The site considered here, on the 16S rRNA (uracil(1498)-N(3))-methyltransferase of Bacteroidota, poses a problem of mixed chemistry. Aromatic, aliphatic and methionine side chains lie among amides and charges of both signs, so a binder has to cover nonpolar surface while finding partners for any polar groups it removes from water.

Target sequence: MELFFHPELINGICELGENESRHIRVLRKKPGDIIVLTDGMGHRAECVIEEAGPKKCMVYVQKTESIERPVPQLILAVSPLKNPDRFEWLIEKCTESGVGTIVPLVCERTEAMLKKTDRLQRIIQAATIQSLQYFMPVLNQPVRFEDFLSWFPVGNKLIAWCEDASKTPILSALKDGSDAIILIGPEGDFTEAEFNMAVQAGYHAISLGPNRLRTETAAVLAAHAFYLMNRK

Starting design, a 77-residue minibinder: MKEEFEEMLEEMKKEAEDEEDAIKVHFFKIWMEQVFYFNPDSELSEESKKELRKRARARLEEYKEYKAEKRKKKKKK

In silico complex, binder last:
Amino acid sequence: MELFFHPELINGICELGENESRHIRVLRKKPGDIIVLTDGMGHRAECVIEEAGPKKCMVYVQKTESIERPVPQLILAVSPLKNPDRFEWLIEKCTESGVGTIVPLVCERTEAMLKKTDRLQRIIQAATIQSLQYFMPVLNQPVRFEDFLSWFPVGNKLIAWCEDASKTPILSALKDGSDAIILIGPEGDFTEAEFNMAVQAGYHAISLGPNRLRTETAAVLAAHAFYLMNRK
Amino acid sequence: MKEEFEEMLEEMKKEAEDEEDAIKVHFFKIWMEQVFYFNPDSELSEESKKELRKRARARLEEYKEYKAEKRKKKKKK
């Protein structure tokens, strides 16, 4: 099965965008072939290719069906990274791990500033399609650490912190069937003041194991731990 | 508050002219659904509502800036 993105799944003839049309050509799809479209909001439709040109592809959209949203959901709040390749990798792999929302978290030790997110959104779209998901995760605008703590409702709130010699592993802290919020700090970790603010806001300290991890590794492993627990 | 965000979405749809525009409008819709999944209206404080409105307006402003730059590029051709 090949999955493609289109924001509107209306029965009948539909023109695919330039990127999707090139992808169809690379895959050597031809008129009469069947593909699947998704809008990233839980709808999918089988489509028949009607025309397959180099920059234009026309498909006939058949019956659209609704897919149930996977629950529970994860909010992953993570410091952006100075190296854009590493942050893009993080975004891509967290998307593959089924994250619901990614929040770029601006901490005291955050060195990067995200000004434009268009490329990250395209990475998310591509990763969603490549991993055969029908629900695209949200990438929020960057949020200051203090502001993030003040506006999300109660839930399974977790913060990864290296200085705590805690023996509360993430697999013990995660709750099967419950939404979760996980905070992952910048290179250099959260400050003690930030950690204390999170604890006061109801966050529980977790460990991702005894080895020191890079921020992007910690983020992906935390997201995937949630995924394995809740996407059996 | 949901009705207010739906009005912003309709404003964005009104300005959409091609597939690239439609995709950005669709991303706002996706963001809006996730917001209300985690933040049901009946459970939000007024402070939380204020922050979410601020974020919605920021997204709308980003879209308007994107459209303005795109129109400038079209006129240069």

All structures and effects on binding described here come from computation rather than experiment.

The starting binder engages through two helices. Helix 2 runs from target F5 and P7, across M41, M136 and V138, to Q73 and I75, while helix 3 meets target Q141 and W151. Each step applies one or two swaps to the reference, meaning the best binder design so far.

## Step 1: K29Y/E51L

The pair K29Y/E51L is a predicted regression from the reference. Binder K29, on helix 2, originally rests against target M41, and binder E51, on helix 3, only grazes target W151. The variant cannot be placed reliably on the target, so its contacts offer no explanation. Neither swap is kept.

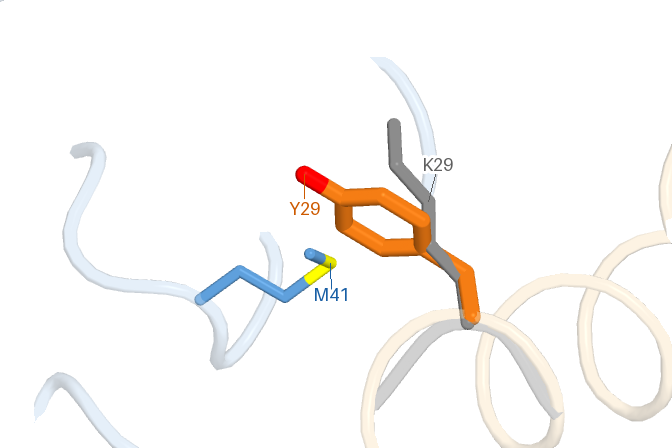
K29Y near target M41, with the variant laid onto the earlier pose, the old side chain in gray, the new one in orange and the target in blue. The close-ups each come from a single predicted structure, whose polar contacts are dashed; the discussion ignores those that don't recur across predictions.

## Step 2: F27Y

Relative to the reference, F27Y makes the modelled interaction much stronger. The ring, on helix 2, still lies against target Q121 and M136, and the added hydroxyl forms a hydrogen bond to target Q125. Gaining a polar partner while preserving aromatic packing probably explains the benefit, which comes despite the loss of some contacts elsewhere, including the salt bridge from binder E33 to target R69. This variant becomes the reference.

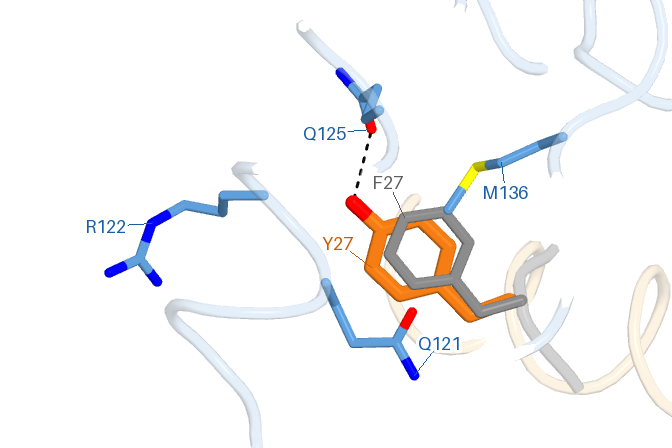
F27Y with target Q121, R122, Q125 and M136.

## Step 3: E33V/A58Y

Introduced into the reference, E33V/A58Y produces no net change in predicted binding. Valine on helix 2 contacts target M41 as glutamate does. Tyrosine on helix 3 makes fuller contact with target Q141 than alanine, but binder L52 leaves target W151. Gains and losses may cancel, and the reference stands.

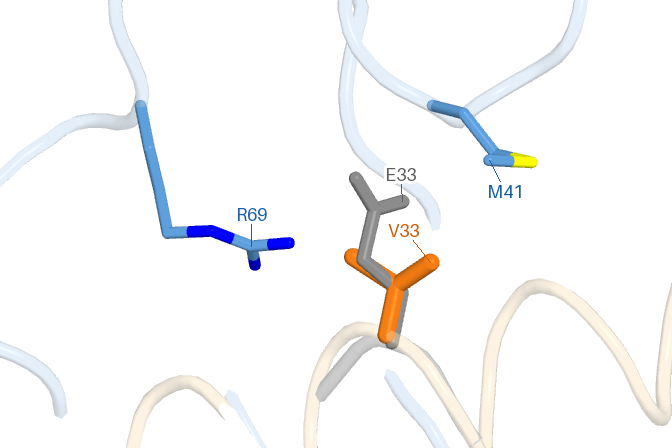
E33V with target M41 and R69.

## Step 4: Y27F/R59K

The Y27F/R59K variant is predicted to be a much weaker binder. It removes the hydroxyl that bonds to target Q125 and replaces the helix 3 arginine that bonds to the backbone of target L139. No dependable binding geometry emerges. Undoing step 2 probably contributes, although the lysine may add a cost of its own. Both swaps are discarded.

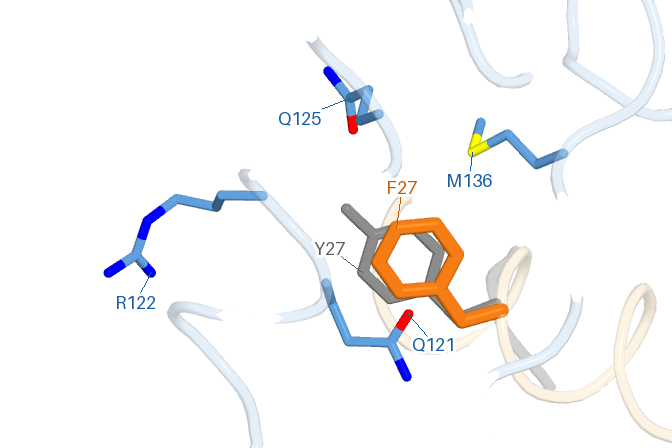
Y27F with target Q121, R122, Q125 and M136.

## Step 5: K24N/Q34F

With K24N/Q34F, both on helix 2, affinity is expected to fall sharply. Asparagine gives up the lysine's salt bridge to target D118 and only brushes target R122. Phenylalanine lies against target T101 and V138 but cannot reproduce the glutamine's hydrogen bonds to T101 and the G100 backbone. Either polar loss could be responsible, and the reference is unchanged.

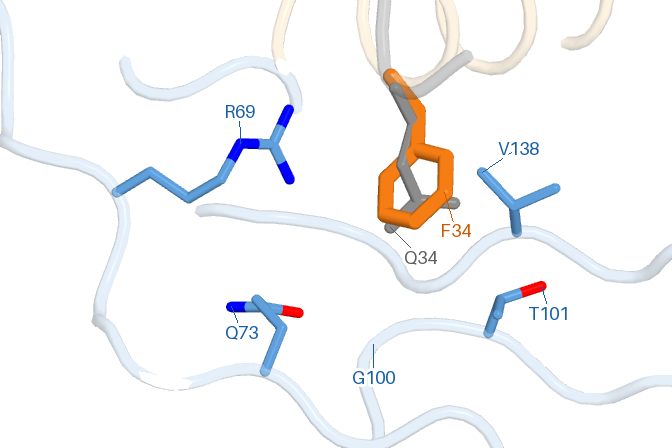
Q34F with target R69, Q73, G100, T101 and V138.

## Step 6: E19D/Q34E

The pair E19D/Q34E is a large computed regression. The shorter aspartate, early in helix 2, loses the hydrogen bond to the backbone of target G17. Binder residue 34 leaves target G100, T101 and V138 for W151, while binder E51 and L52 lose that tryptophan, suggesting a shifted pose. A carboxylate cannot donate hydrogen bonds as an amide does, which may contribute. Neither swap is retained.

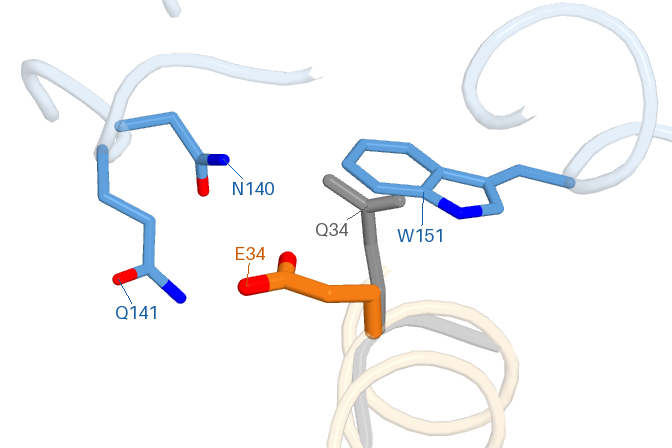
Q34E with target N140, Q141 and W151, the old binder laid onto the new pose.

## Step 7: Y27F/R55F

Relative to the reference, Y27F/R55F makes the predicted interaction far weaker. The hydroxyl serving target Q125 is again removed, along with a helix 3 arginine that lies across target V143 and W151. The variant's placement is too uncertain to show what either phenylalanine does, and it is set aside.

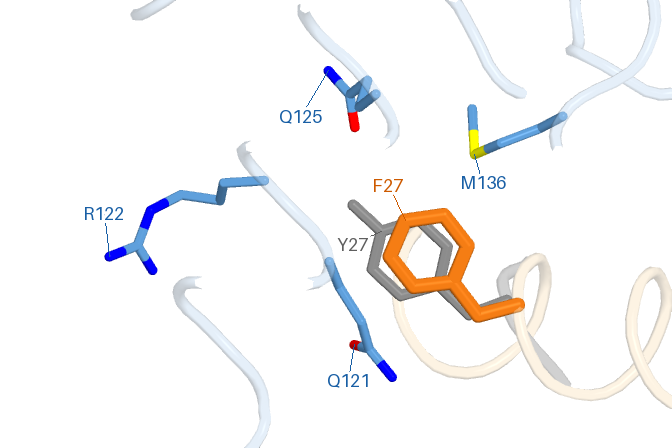
Y27F beside target Q121, R122, Q125 and M136.

## Step 8: Q34Y/E62I

Introduced into the reference, Q34Y/E62I produces a large loss in modelled binding, with no trustworthy pose. In the reference, binder Q34 bonds to target G100 and T101, whereas binder E62, on helix 3, only skims target Q141. A bulky ring in the glutamine's polar niche is a plausible cause, but its effect is not isolated. The reference stays.

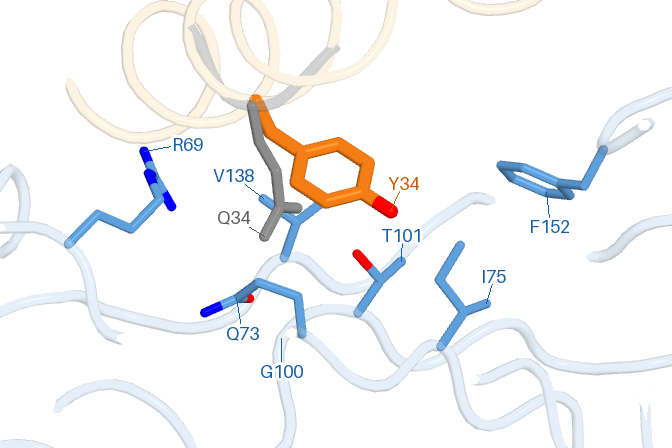
Q34Y, laid onto the earlier pose, with target R69, Q73, I75, G100, T101, V138 and F152.

## Step 9: Y37E/A58L

As a variant of the reference, Y37E/A58L is computed to bind much more weakly. Glutamate on helix 2 keeps the tyrosine's contact with target R69 and adds a salt bridge to it, and leucine meets target Q141 more fully than alanine. These seemingly favorable contacts do not explain the result. Both swaps are dropped.

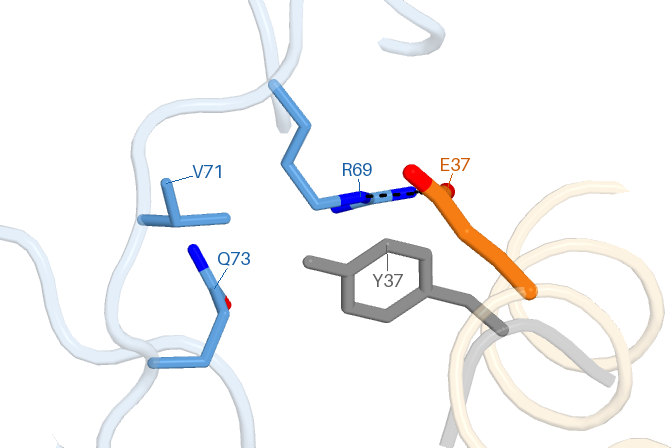
Y37E with target R69, V71 and Q73.

## Step 10: E19L/R55N

With E19L/R55N, affinity is expected to increase. Leucine trades the hydrogen bond to target G17 for contact with target H6 and P7, whose rings suit a nonpolar neighbor. Asparagine gives up the arginine's contact with target V143 but sits against Q141 and W151. Binder I23 also settles onto target F5 and P7, and binder S48 bonds to the backbone of target S150. Better seating of both helices may account for the gain, and the two swaps enter the reference together.

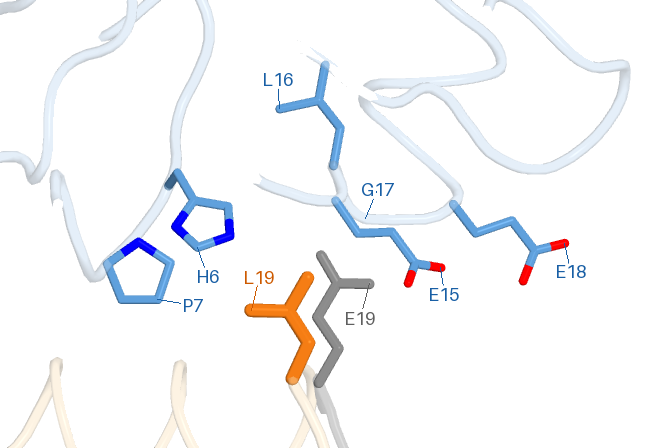
E19L with target H6, P7, E15, L16, G17 and E18.

## Step 11: E51I/E69K

The helix 3 pair E51I/E69K leaves predicted binding about level with the reference. Isoleucine keeps contact with target D147 and W151 while removing a negative charge close to that aspartate. Lysine forfeits the salt bridge from binder E69 to target K116. Relief of a repulsion may offset loss of an attraction, and neither swap is carried forward.

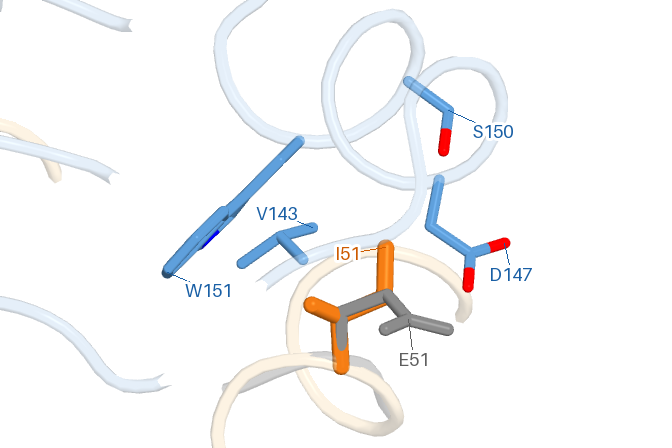
E51I with target V143, D147, S150 and W151.

## Step 12: L19I/Q34R

Relative to the reference, L19I/Q34R weakens the computed interaction. Isoleucine keeps target H6 but exchanges P7 for L16 and G17. Arginine bonds to target Q73 and T101, yet loses the G100 backbone and brings positive charge near target R69. That repulsion or the altered packing could be the cost. The reference holds.

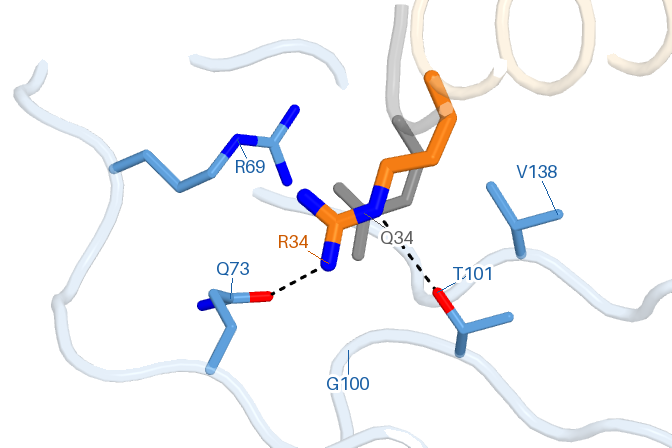
Q34R with target R69, Q73, G100, T101 and V138.

## Step 13: K29M/L52K

Introduced into the reference, K29M/L52K produces a steep loss in predicted binding. Beforehand, binder K29 rests on target M41, and binder L52, on helix 3, rests on target W151. Burying a new charge against the tryptophan could be costly, but the variant has no reliable pose to support that reading. It is not kept.

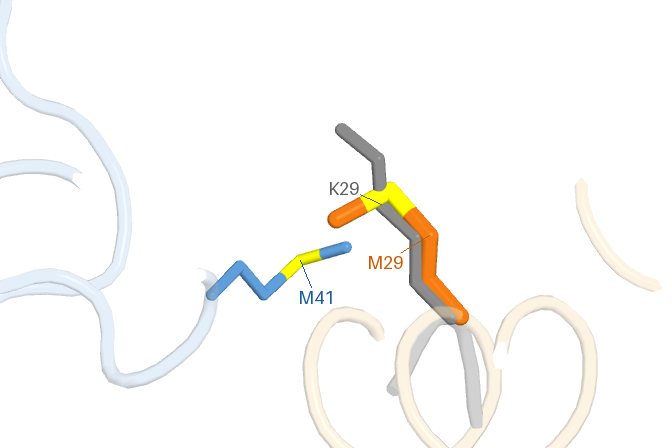
K29M near target M41, with the variant laid onto the earlier pose.

## Step 14: S48Q/R59A

The S48Q/R59A variant is predicted to be a stronger binder. On helix 3, serine bonds to the backbone of target S150 and W151, and glutamine retains only the bond to W151. Alanine loses the arginine's bond to target L139 and scarcely reaches Q141. However, binder E62 now lies against target K116 and T117 and bonds to the D118 backbone. The benefit may therefore be indirect, through a small repositioning of the helix. Both swaps join the reference.

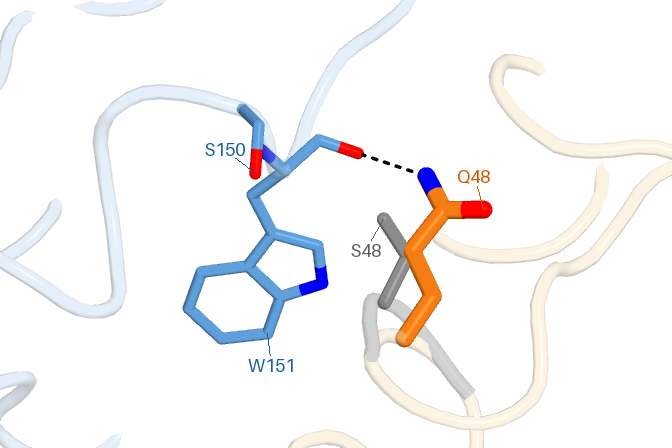
S48Q with target S150 and W151.

## Step 15: I23L/A58N

With I23L/A58N, affinity is expected to drop substantially. Isoleucine on helix 2 spans target F5 and P7, whereas leucine reaches only F5. Asparagine loses the alanine's contact with target Q141, and binder E62 parts from target K116. A poorer fit on either helix is plausible, and the reference is retained.

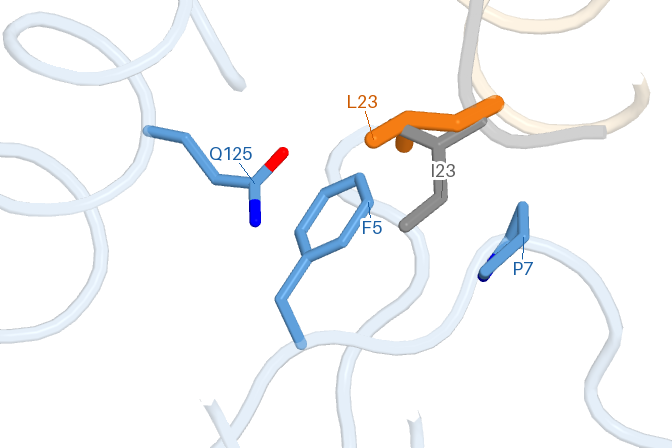
I23L with target F5, P7 and Q125.

## Step 16: A22R/E51V

The pair A22R/E51V is a predicted improvement on the reference. Where alanine on helix 2 has no lasting partner, arginine reaches target E8 and forms a salt bridge. Valine preserves contact with target D147 and W151 without the glutamate's like charge. Better charge matching at either site could explain the gain, even though binder Q34 and Y37 lose contact with target R69. Both swaps are kept.

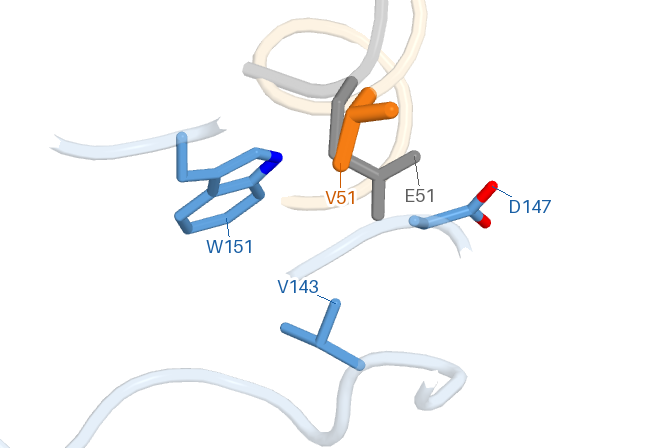
E51V with target V143, D147 and W151.

## Step 17: A58N/E62Y

Relative to the reference, A58N/E62Y makes the modelled interaction weaker. Asparagine loosens the contact with target Q141. Tyrosine keeps the glutamate's bonds to the backbone of target T117 and D118 and adds one to the D118 side chain, but loses those to the T117 and Q141 side chains. Reduced engagement of target Q141 may underlie the decline, and neither swap is adopted.

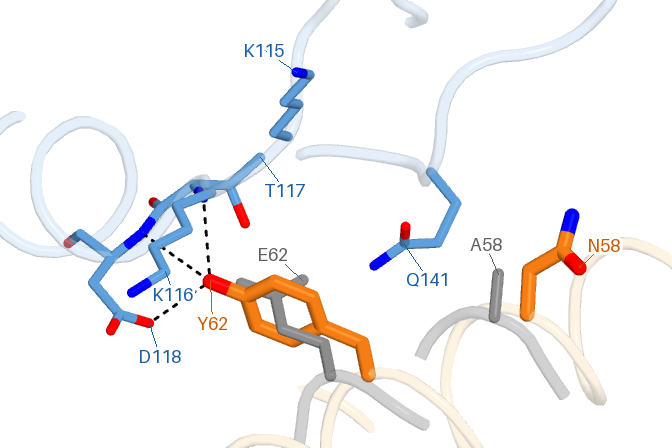
A58N/E62Y with target K115, K116, T117, D118 and Q141.

## The resulting design

The best design overall comes from step 16. It carries E19L/A22R/F27Y/S48Q/E51V/R55N/R59A, has a confidently modelled interface and is predicted to bind far better than the start.

Final sequence: MKEEFEEMLEEMKKEAEDLEDRIKVHYFKIWMEQVFYFNPDSELSEEQKKVLRKNARAALEEYKEYKAEKRKKKKKK

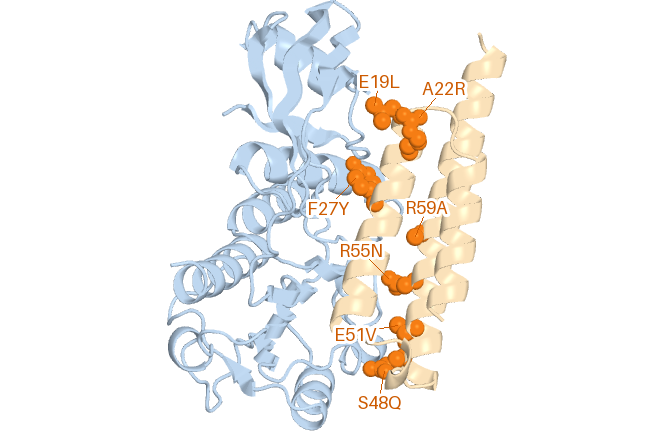
The whole final complex, with the target in pale blue, the binder in pale orange and side chains that differ from the start as orange spheres.

On binder helix 2, the predictions favor nonpolar coverage combined with well-placed polar groups. Binder L19 and I23 cover the target patch of F5, H6 and P7, binder H26 and I30 meet target M41, and binder F38 lies against target I75, F152 and V154. Tyrosine at position 27, bonding to target Q125, is the only gain traced to a single swap. Glutamine appears preferred at position 34, beside target T101, while binder R22 and K24 supply positive charges for target E8 and D118.

On binder helix 3, the predictions favor aliphatic residues at positions 51 and 52 against target W151, flanked by hydrogen-bonding amides at 48 and 55. They also favor alanines at 58 and 59 beside target Q141, and a glutamate at 62 bonding to target T117 and the D118 backbone.

Changes to avoid in the binder, with the caveat that each is tested only in a pair, include aromatic or charged residues at 34, asparagine at 58, lysine at 52, and replacement of K29 or Y27. An acid facing target D147 seems best left out. A new salt bridge does not ensure a gain either: the designs predicted to bind best match the target's charges while preserving close packing and the hydrogen bonds of helix 2.